# A two-helix minibinder against a bacterial mRNA interferase

Target, a bacterial mRNA interferase: MYKLNRGQLWLANLGTVQGCDDHIKRGIRPVVIVSNNRANKYSPVIHVVPVTTKVRRRRYLPTHVFLNGFHTPGLHSHSTATCEQVQAINTTDLIEYIGKLSRTQMLKISLALAVQFAIDTEGEV

Starting binder: MDEELAEFIDEQQEQMIFIEKEIEKMIRRNKGDPEKRKLLLEILEEFEEEFDEDVEDLLKELE

The predicted pose of the binder on its target:
Amino acid sequence: MYKLNRGQLWLANLGTVQGCDDHIKRGIRPVVIVSNNRANKYSPVIHVVPVTTKVRRRRYLPTHVFLNGFHTPGLHSHSTATCEQVQAINTTDLIEYIGKLSRTQMLKISLALAVQFAIDTEGEV
Amino acid sequence: MDEELAEFIDEQQEQMIFIEKEIEKMIRRNKGDPEKRKLLLEILEEFEEEFDEDVEDLLKELE
């Protein structure tokens, strides 16, 4: 079993799409592990951000993080991490380790998650 | 320049500015921890380098 760490890029099975109107990212696709490493080690459930190759969409969201396909091992085209679509999955849904994001890419993802969940680390009481 | 691409690059630049401001806040909050401040400065430099590479790579796709 691969040791699961935050920042790893995996191919994962997010389930099958039912109907045309599903707005949640599904199917077999790359995901970024974003849960903390204690959870990754001891829990059968982890949290991931799905990745899509649709980088230039009309509905740009501030929670979309660009991943440069030339400089992201495991990706073969420019991609977007859609952080607003973060989801819990079973570790058994992970198929194949394909790479690891850089520390700057993970900082972008961390900040995008904070935006999505309205986490203001300076103003949080 | 492709208008769609130019807008995307502008959005990436706005995100870059936001991230730089957040790193600067982290640096100020860690003035008593020189090791962490050094790490944050290295991350800022890496981030700026990656942004320049991203823009260059995106511009290649105009062909």

The site combined a helical face (Arg103, Thr104, Leu107, Lys108, Leu111, Val115), a strand carrying His64 and Phe66, and loops bearing Tyr60, Asn68 and His71. Both binder helices lay against it. All structures and outcomes here were computed rather than measured, so every ranking is a prediction.

## Helix 2 and its polar partners

With p.Leu39Phe + p.Asp54Asn, both in helix 2, the design matched the starting binder in silico and was not kept. Phe39 only grazed target Arg103, as leucine had. Asn54 preserved aspartate's packing on target Phe66 and hydrogen bond to Asn68, suggesting that the charge was dispensable.

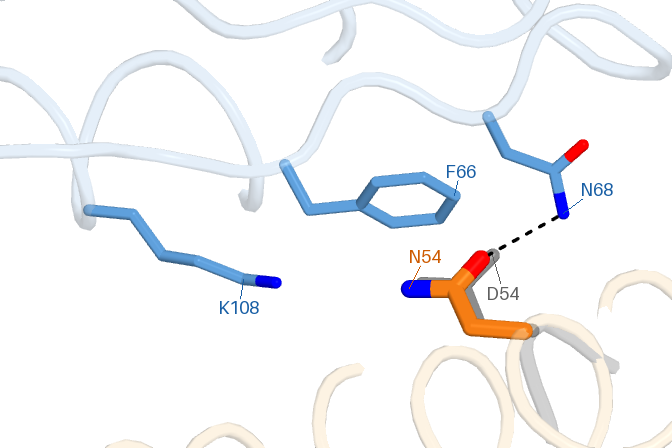
Binder p.Asp54Asn near target Phe66, Asn68 and Lys108, with the old side chain gray, the new one orange and target residues blue. Each close-up shows one of several predicted models, with close polar atoms joined by dashes; only those that persist from model to model count as bonds in the text.

The helix 2 pair p.Leu39Asn + p.Asp57Gln underperformed the starting binder in silico. Asn39 made no stable contact. The longer Gln57 still lay against target Phe70 but lost aspartate's hydrogen bonds to Asn68 and His71, a plausible cost.

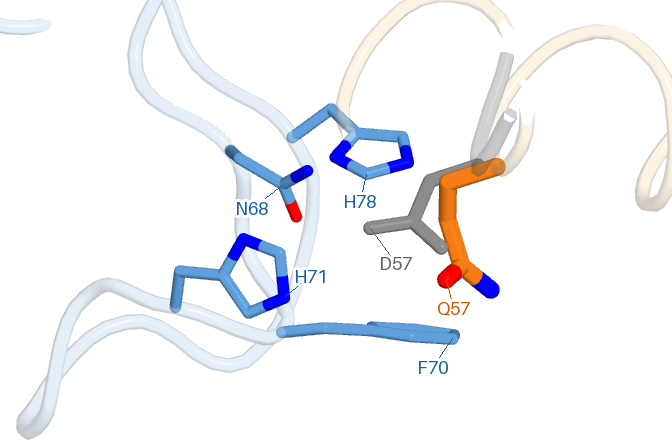
Binder p.Asp57Gln near target Asn68, Phe70, His71 and His78.

Next, p.Glu50Asp + p.Glu53Arg outperformed the start in silico and became the running best. In helix 2, the shorter Asp50 gave up packing on target Thr104 but kept the hydrogen bond. Arg53 packed on target His71, which glutamate had only brushed. Arginine's long, flat-ended side chain suits a ring, though either mutation could have supplied the gain.

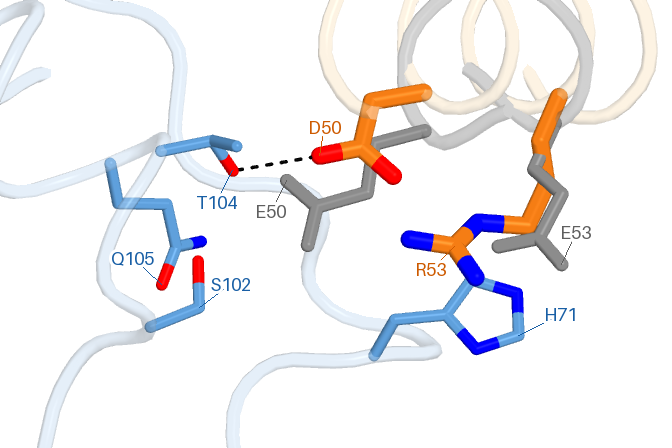
Binder p.Glu50Asp + p.Glu53Arg near target His71, Ser102, Thr104 and Gln105.

## The target's helical face and the flanking loops

The design carrying p.Ile19Phe + p.Phe47Leu outperformed the running best by a wide margin in silico and replaced it. Phe19 in helix 1 packed on target Lys108 and Leu111, as isoleucine had. Leu47 in helix 2 retained target Thr104 and Lys108 but let go of Leu107. Moving the aromatic bulk between helices may have improved the fit, although the contacts alone did not explain the gain.

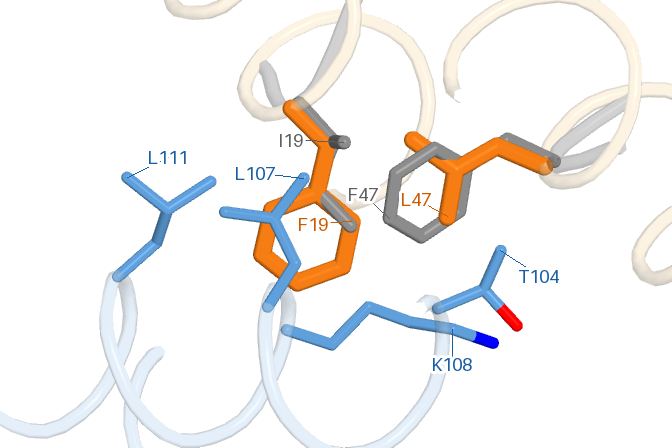
Binder p.Ile19Phe + p.Phe47Leu near target Thr104, Leu107, Lys108 and Leu111.

On that new background, p.Glu22Leu + p.Leu39Gln underperformed badly in silico. In helix 1, Glu22 had packed on target Leu111, whereas Leu22 merely skimmed Thr121. In helix 2, Gln39 lost leucine's faint contact with target Arg103, and binder Ile43 also left that residue. Binder Phe19 gained target Ala112, apparently too little compensation.

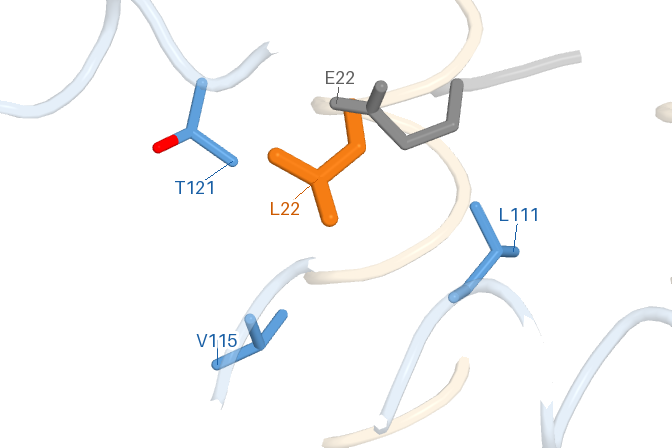
Binder p.Glu22Leu near target Leu111, Val115 and Thr121.

The helix 1 mutations p.Glu4Gln + p.Glu22Ser made no real difference in silico and were dropped. Gln4 lost glutamate's packing on target Arg57 and Arg58 and its salt bridge to the latter, which may have been worth little when exposed to water. Ser22, though small, still packed on target Leu111.

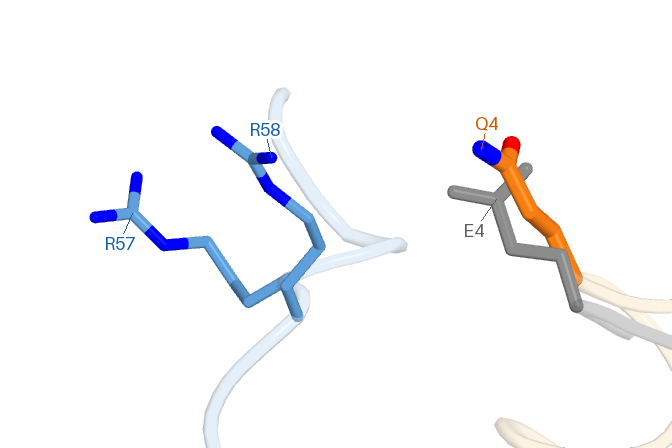
Binder p.Glu4Gln near target Arg57 and Arg58.

For p.Glu11Lys + p.Glu61Phe, the result in silico was a tie, leaving the running best in place. Lys11 in helix 1 packed on target Tyr60 despite the reversed charge, and binder Phe8 joined it. Phe61, ending helix 2, traded a hydrogen bond and packing with target His78 for glancing contacts with His78 and Phe70. Binder Arg29 also lost its salt bridge to target Glu122, so these outlying polar links seemed expendable.

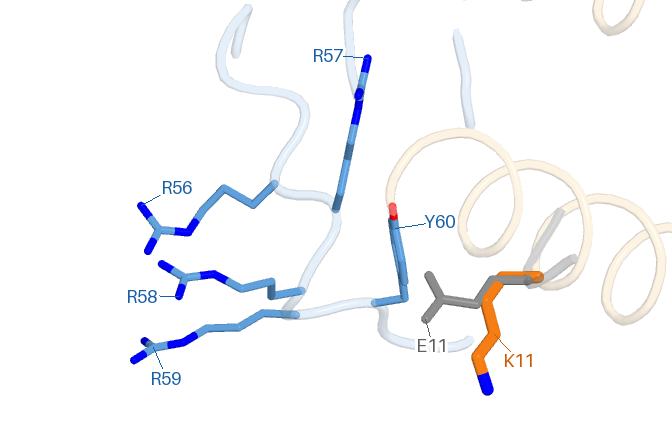
Binder p.Glu11Lys near target Arg56, Arg57, Arg58, Arg59 and Tyr60.

The combination p.Glu22Asp + p.Glu61Gln underperformed in silico. Asp22 hardly reached target Leu111, Gln61 lost its hold on target His78, and binder Ile43 came off target Arg103. Since the His78 bond had been lost without net harm before, the loosening along the helical face was the likelier cause.

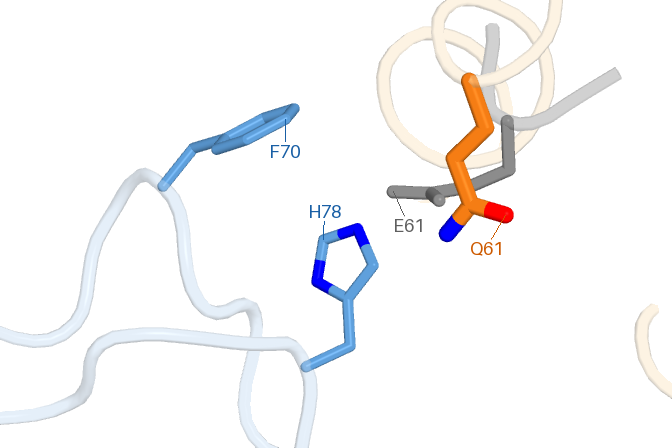
Binder p.Glu61Gln near target Phe70 and His78.

With p.Phe19Leu + p.Glu42Tyr, the design underperformed heavily in silico. Leu19 still packed on target Lys108 and Leu111, and Tyr42 in helix 2 was as marginal to Arg103 as glutamate had been. Along helix 1, however, Gln15 lost its hydrogen bond to the target's Pro62 backbone, while Glu22 and Ile23 left target Leu111 and Leu107. The ring at 19 may have helped seat the whole helix.

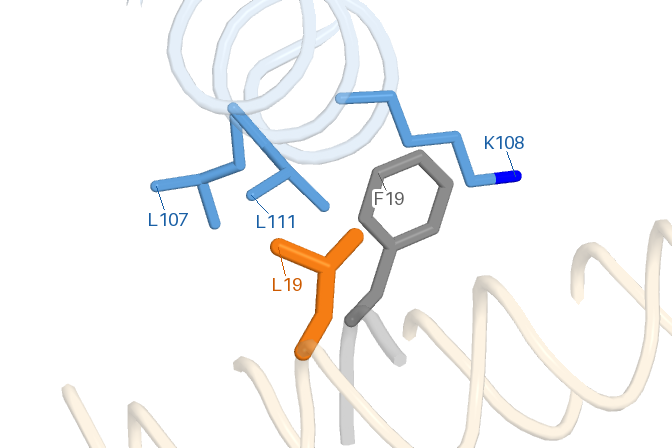
Binder p.Phe19Leu near target Leu107, Lys108 and Leu111.

## Around target Lys108

In silico, p.Phe18Ala + p.Asp54Glu underperformed the running best by a long way. Ala18 in helix 1 was too small to maintain phenylalanine's packing on target Val115. Glu54 stayed on target Phe66 but exchanged its packing and hydrogen bond with Asn68 for a salt bridge to Lys108. Either loss could have been responsible.

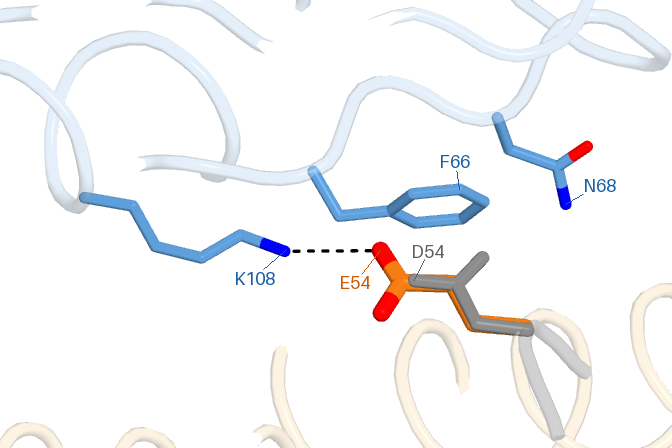
Binder p.Asp54Glu near target Phe66, Asn68 and Lys108.

The design bearing p.Leu47Phe + p.Asp54Glu also underperformed sharply in silico. Phe47 regained target Leu107, and Glu54 again abandoned Asn68 for Lys108. The shared mutation cast suspicion on glutamate's extra length, though rings at both 19 and 47 might also have crowded the face.

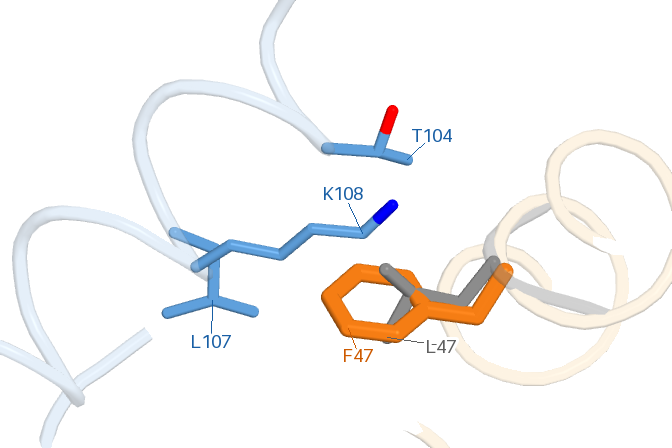
Binder p.Leu47Phe near target Thr104, Leu107 and Lys108.

Two helix 2 mutations, p.Lys36Glu + p.Leu47Glu, underperformed severely in silico. Glu36 lost only a slight contact with target Gly123. Glu47 formed a salt bridge with target Lys108 but left Thr104, as did binder Glu46 and Asp50. Binder Phe19 gained target Thr104 and Leu107, and binder Leu39 settled on Arg103. A charge in this largely nonpolar patch probably disturbed the packing more than the salt bridge repaid.

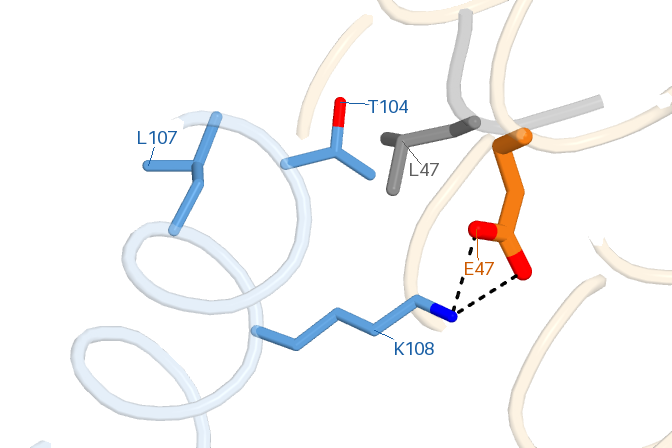
Binder p.Leu47Glu near target Thr104, Leu107 and Lys108.

## The Tyr60 loop and the rim of the site

In helix 1, p.Phe8Leu + p.Glu11His outperformed the running best in silico and was carried forward. Leu8 kept target Val55 and Phe66 while exchanging Arg56 and Arg57 for Tyr60. His11 still packed on Tyr60 and added hydrogen bonds to the target backbone at Leu61 and His64. Binder Glu4 and Glu7 also engaged Tyr60. A smaller residue at 8 and a hydrogen-bonding ring at 11 may together have let the helix settle against this loop.

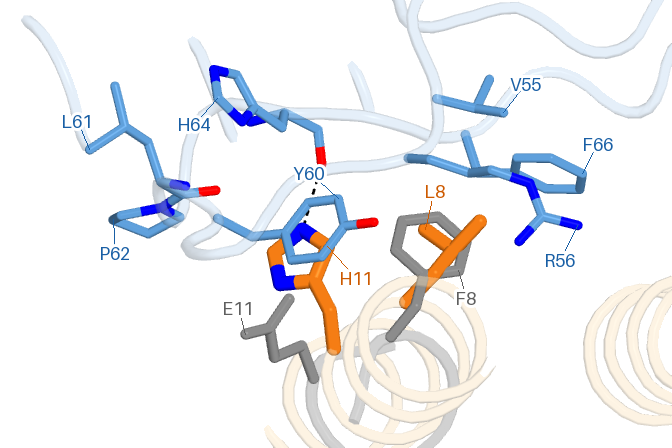
Binder p.Phe8Leu + p.Glu11His near target Val55, Arg56, Tyr60, Leu61, Pro62, His64 and Phe66.

Against this running best, p.Phe18Leu + p.Phe51Tyr underperformed in silico. Leu18 scarcely reached target Val115, where phenylalanine had packed. Neither ring at 51 in helix 2 made steady target contact. As with alanine, lost reach at 18 was a plausible cause, although Tyr51 could have affected the binder's own fold.

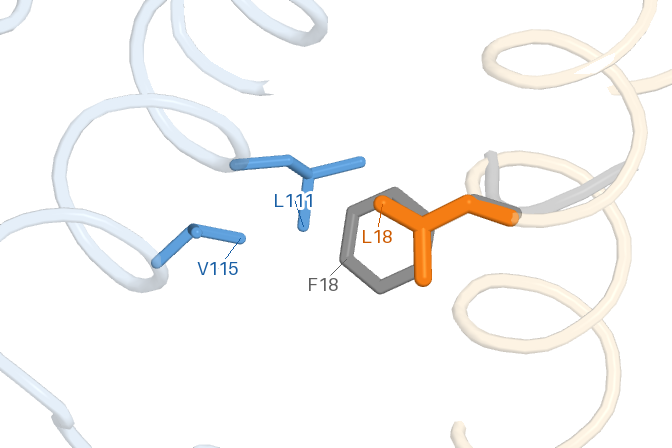
Binder p.Phe18Leu near target Leu111 and Val115.

The helix 1 pair p.Glu22Met + p.Lys25Arg came out level in silico and was not retained. Met22 preserved packing on target Leu111. Where lysine had had no steady partner, Arg25 formed a salt bridge and backbone hydrogen bond with target Asp120, apparently too peripheral to help.

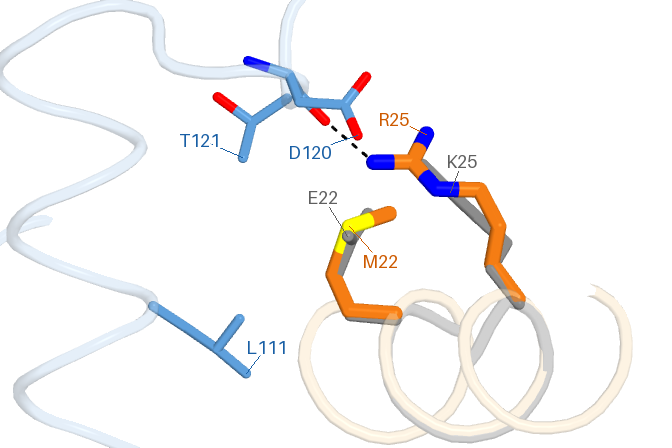
Binder p.Glu22Met + p.Lys25Arg near target Leu111, Asp120 and Thr121.

The design with p.Glu7Ala + p.Arg53Tyr underperformed markedly in silico. Ala7 in helix 1 lost most of its contact with target Tyr60, binder Glu4 lost its backbone hydrogen bond there, and binder Leu8 left target Val55. In helix 2, Tyr53 gave up target His71 and only grazed Asn68. Both loop regions loosened, so the blame could not be divided.

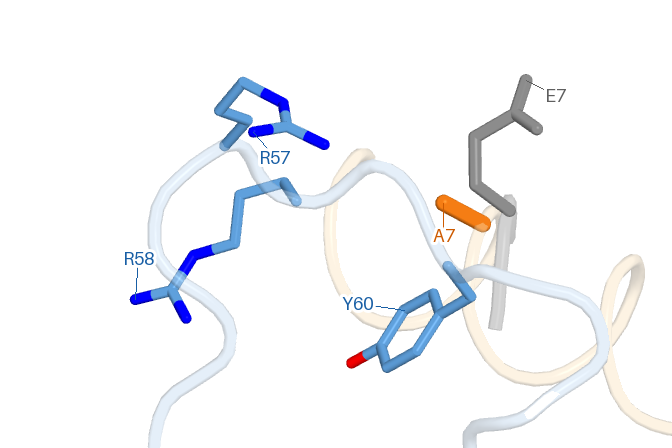
Binder p.Glu7Ala near target Arg57, Arg58 and Tyr60.

With p.Glu7Asp + p.Asp57Ser, performance in silico was about unchanged, and the running best stood. Asp7 still packed on target Tyr60. Ser57 lost target His71 but kept Phe70 and, unlike glutamine, the Asn68 hydrogen bond, which may be the more important one. Elsewhere, binder Leu8 left target Phe66, while binder Lys25 and Asp50 gained target Glu122 and Lys108, respectively.

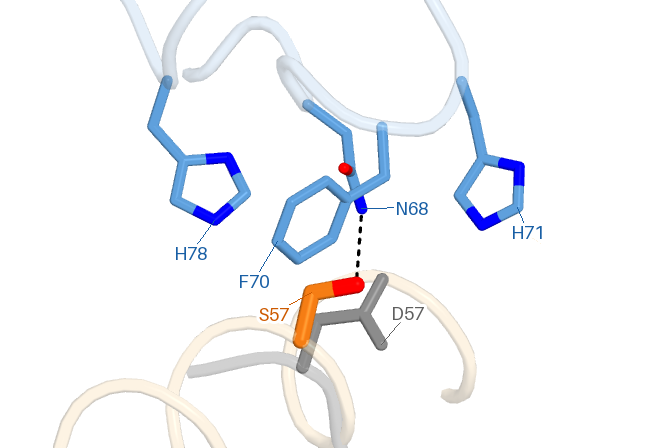
Binder p.Asp57Ser near target Asn68, Phe70, His71 and His78.

## What the target wants from a binder

The best design carried p.Phe8Leu + p.Glu11His + p.Ile19Phe + p.Phe47Leu + p.Glu50Asp + p.Glu53Arg. It far outperformed the start in silico, with a confidently predicted interface.

Final binder: MDEELAELIDHQQEQMIFFEKEIEKMIRRNKGDPEKRKLLLEILEELEEDFDRDVEDLLKELE

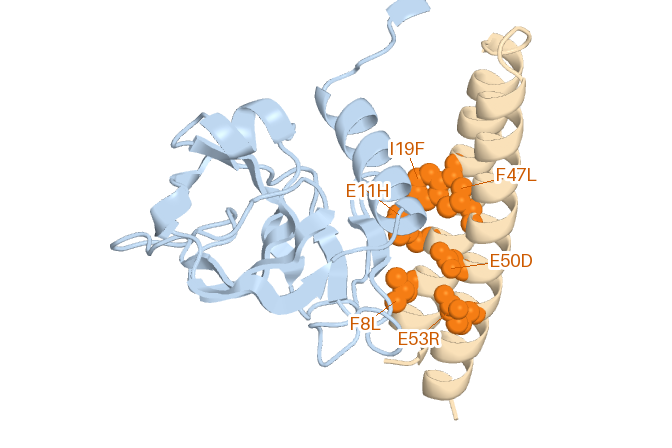
The whole final complex, with the target pale blue, the binder pale orange and side chains that differ from the start as orange spheres.

Because mutations came in pairs, preferences at single positions remain inferences. On the target's helical face, the predictions favored phenylalanine at binder positions 18 and 19, against Val115 and Lys108/Leu111, with leucine at 47 over Thr104 and Lys108. Position 22 tolerated glutamate, serine or methionine, all of which packed on target Leu111.

At the target's Tyr60 loop, they favored binder Leu8 with His11, and a residue at 7 able to reach the tyrosine. Along helix 2, they favored short polar side chains at 54 and 57 that hydrogen-bonded to target Asn68, and Asp50 with Arg53 against target Thr104 and His71.

The predictions argued against shrinking the rings at 18 and 19, putting a charge or restoring the ring at 47, and lengthening 54 or 57. No design that added a salt bridge at the mutated position improved, so close packing and short-reach hydrogen bonds looked more valuable than extra charge pairs.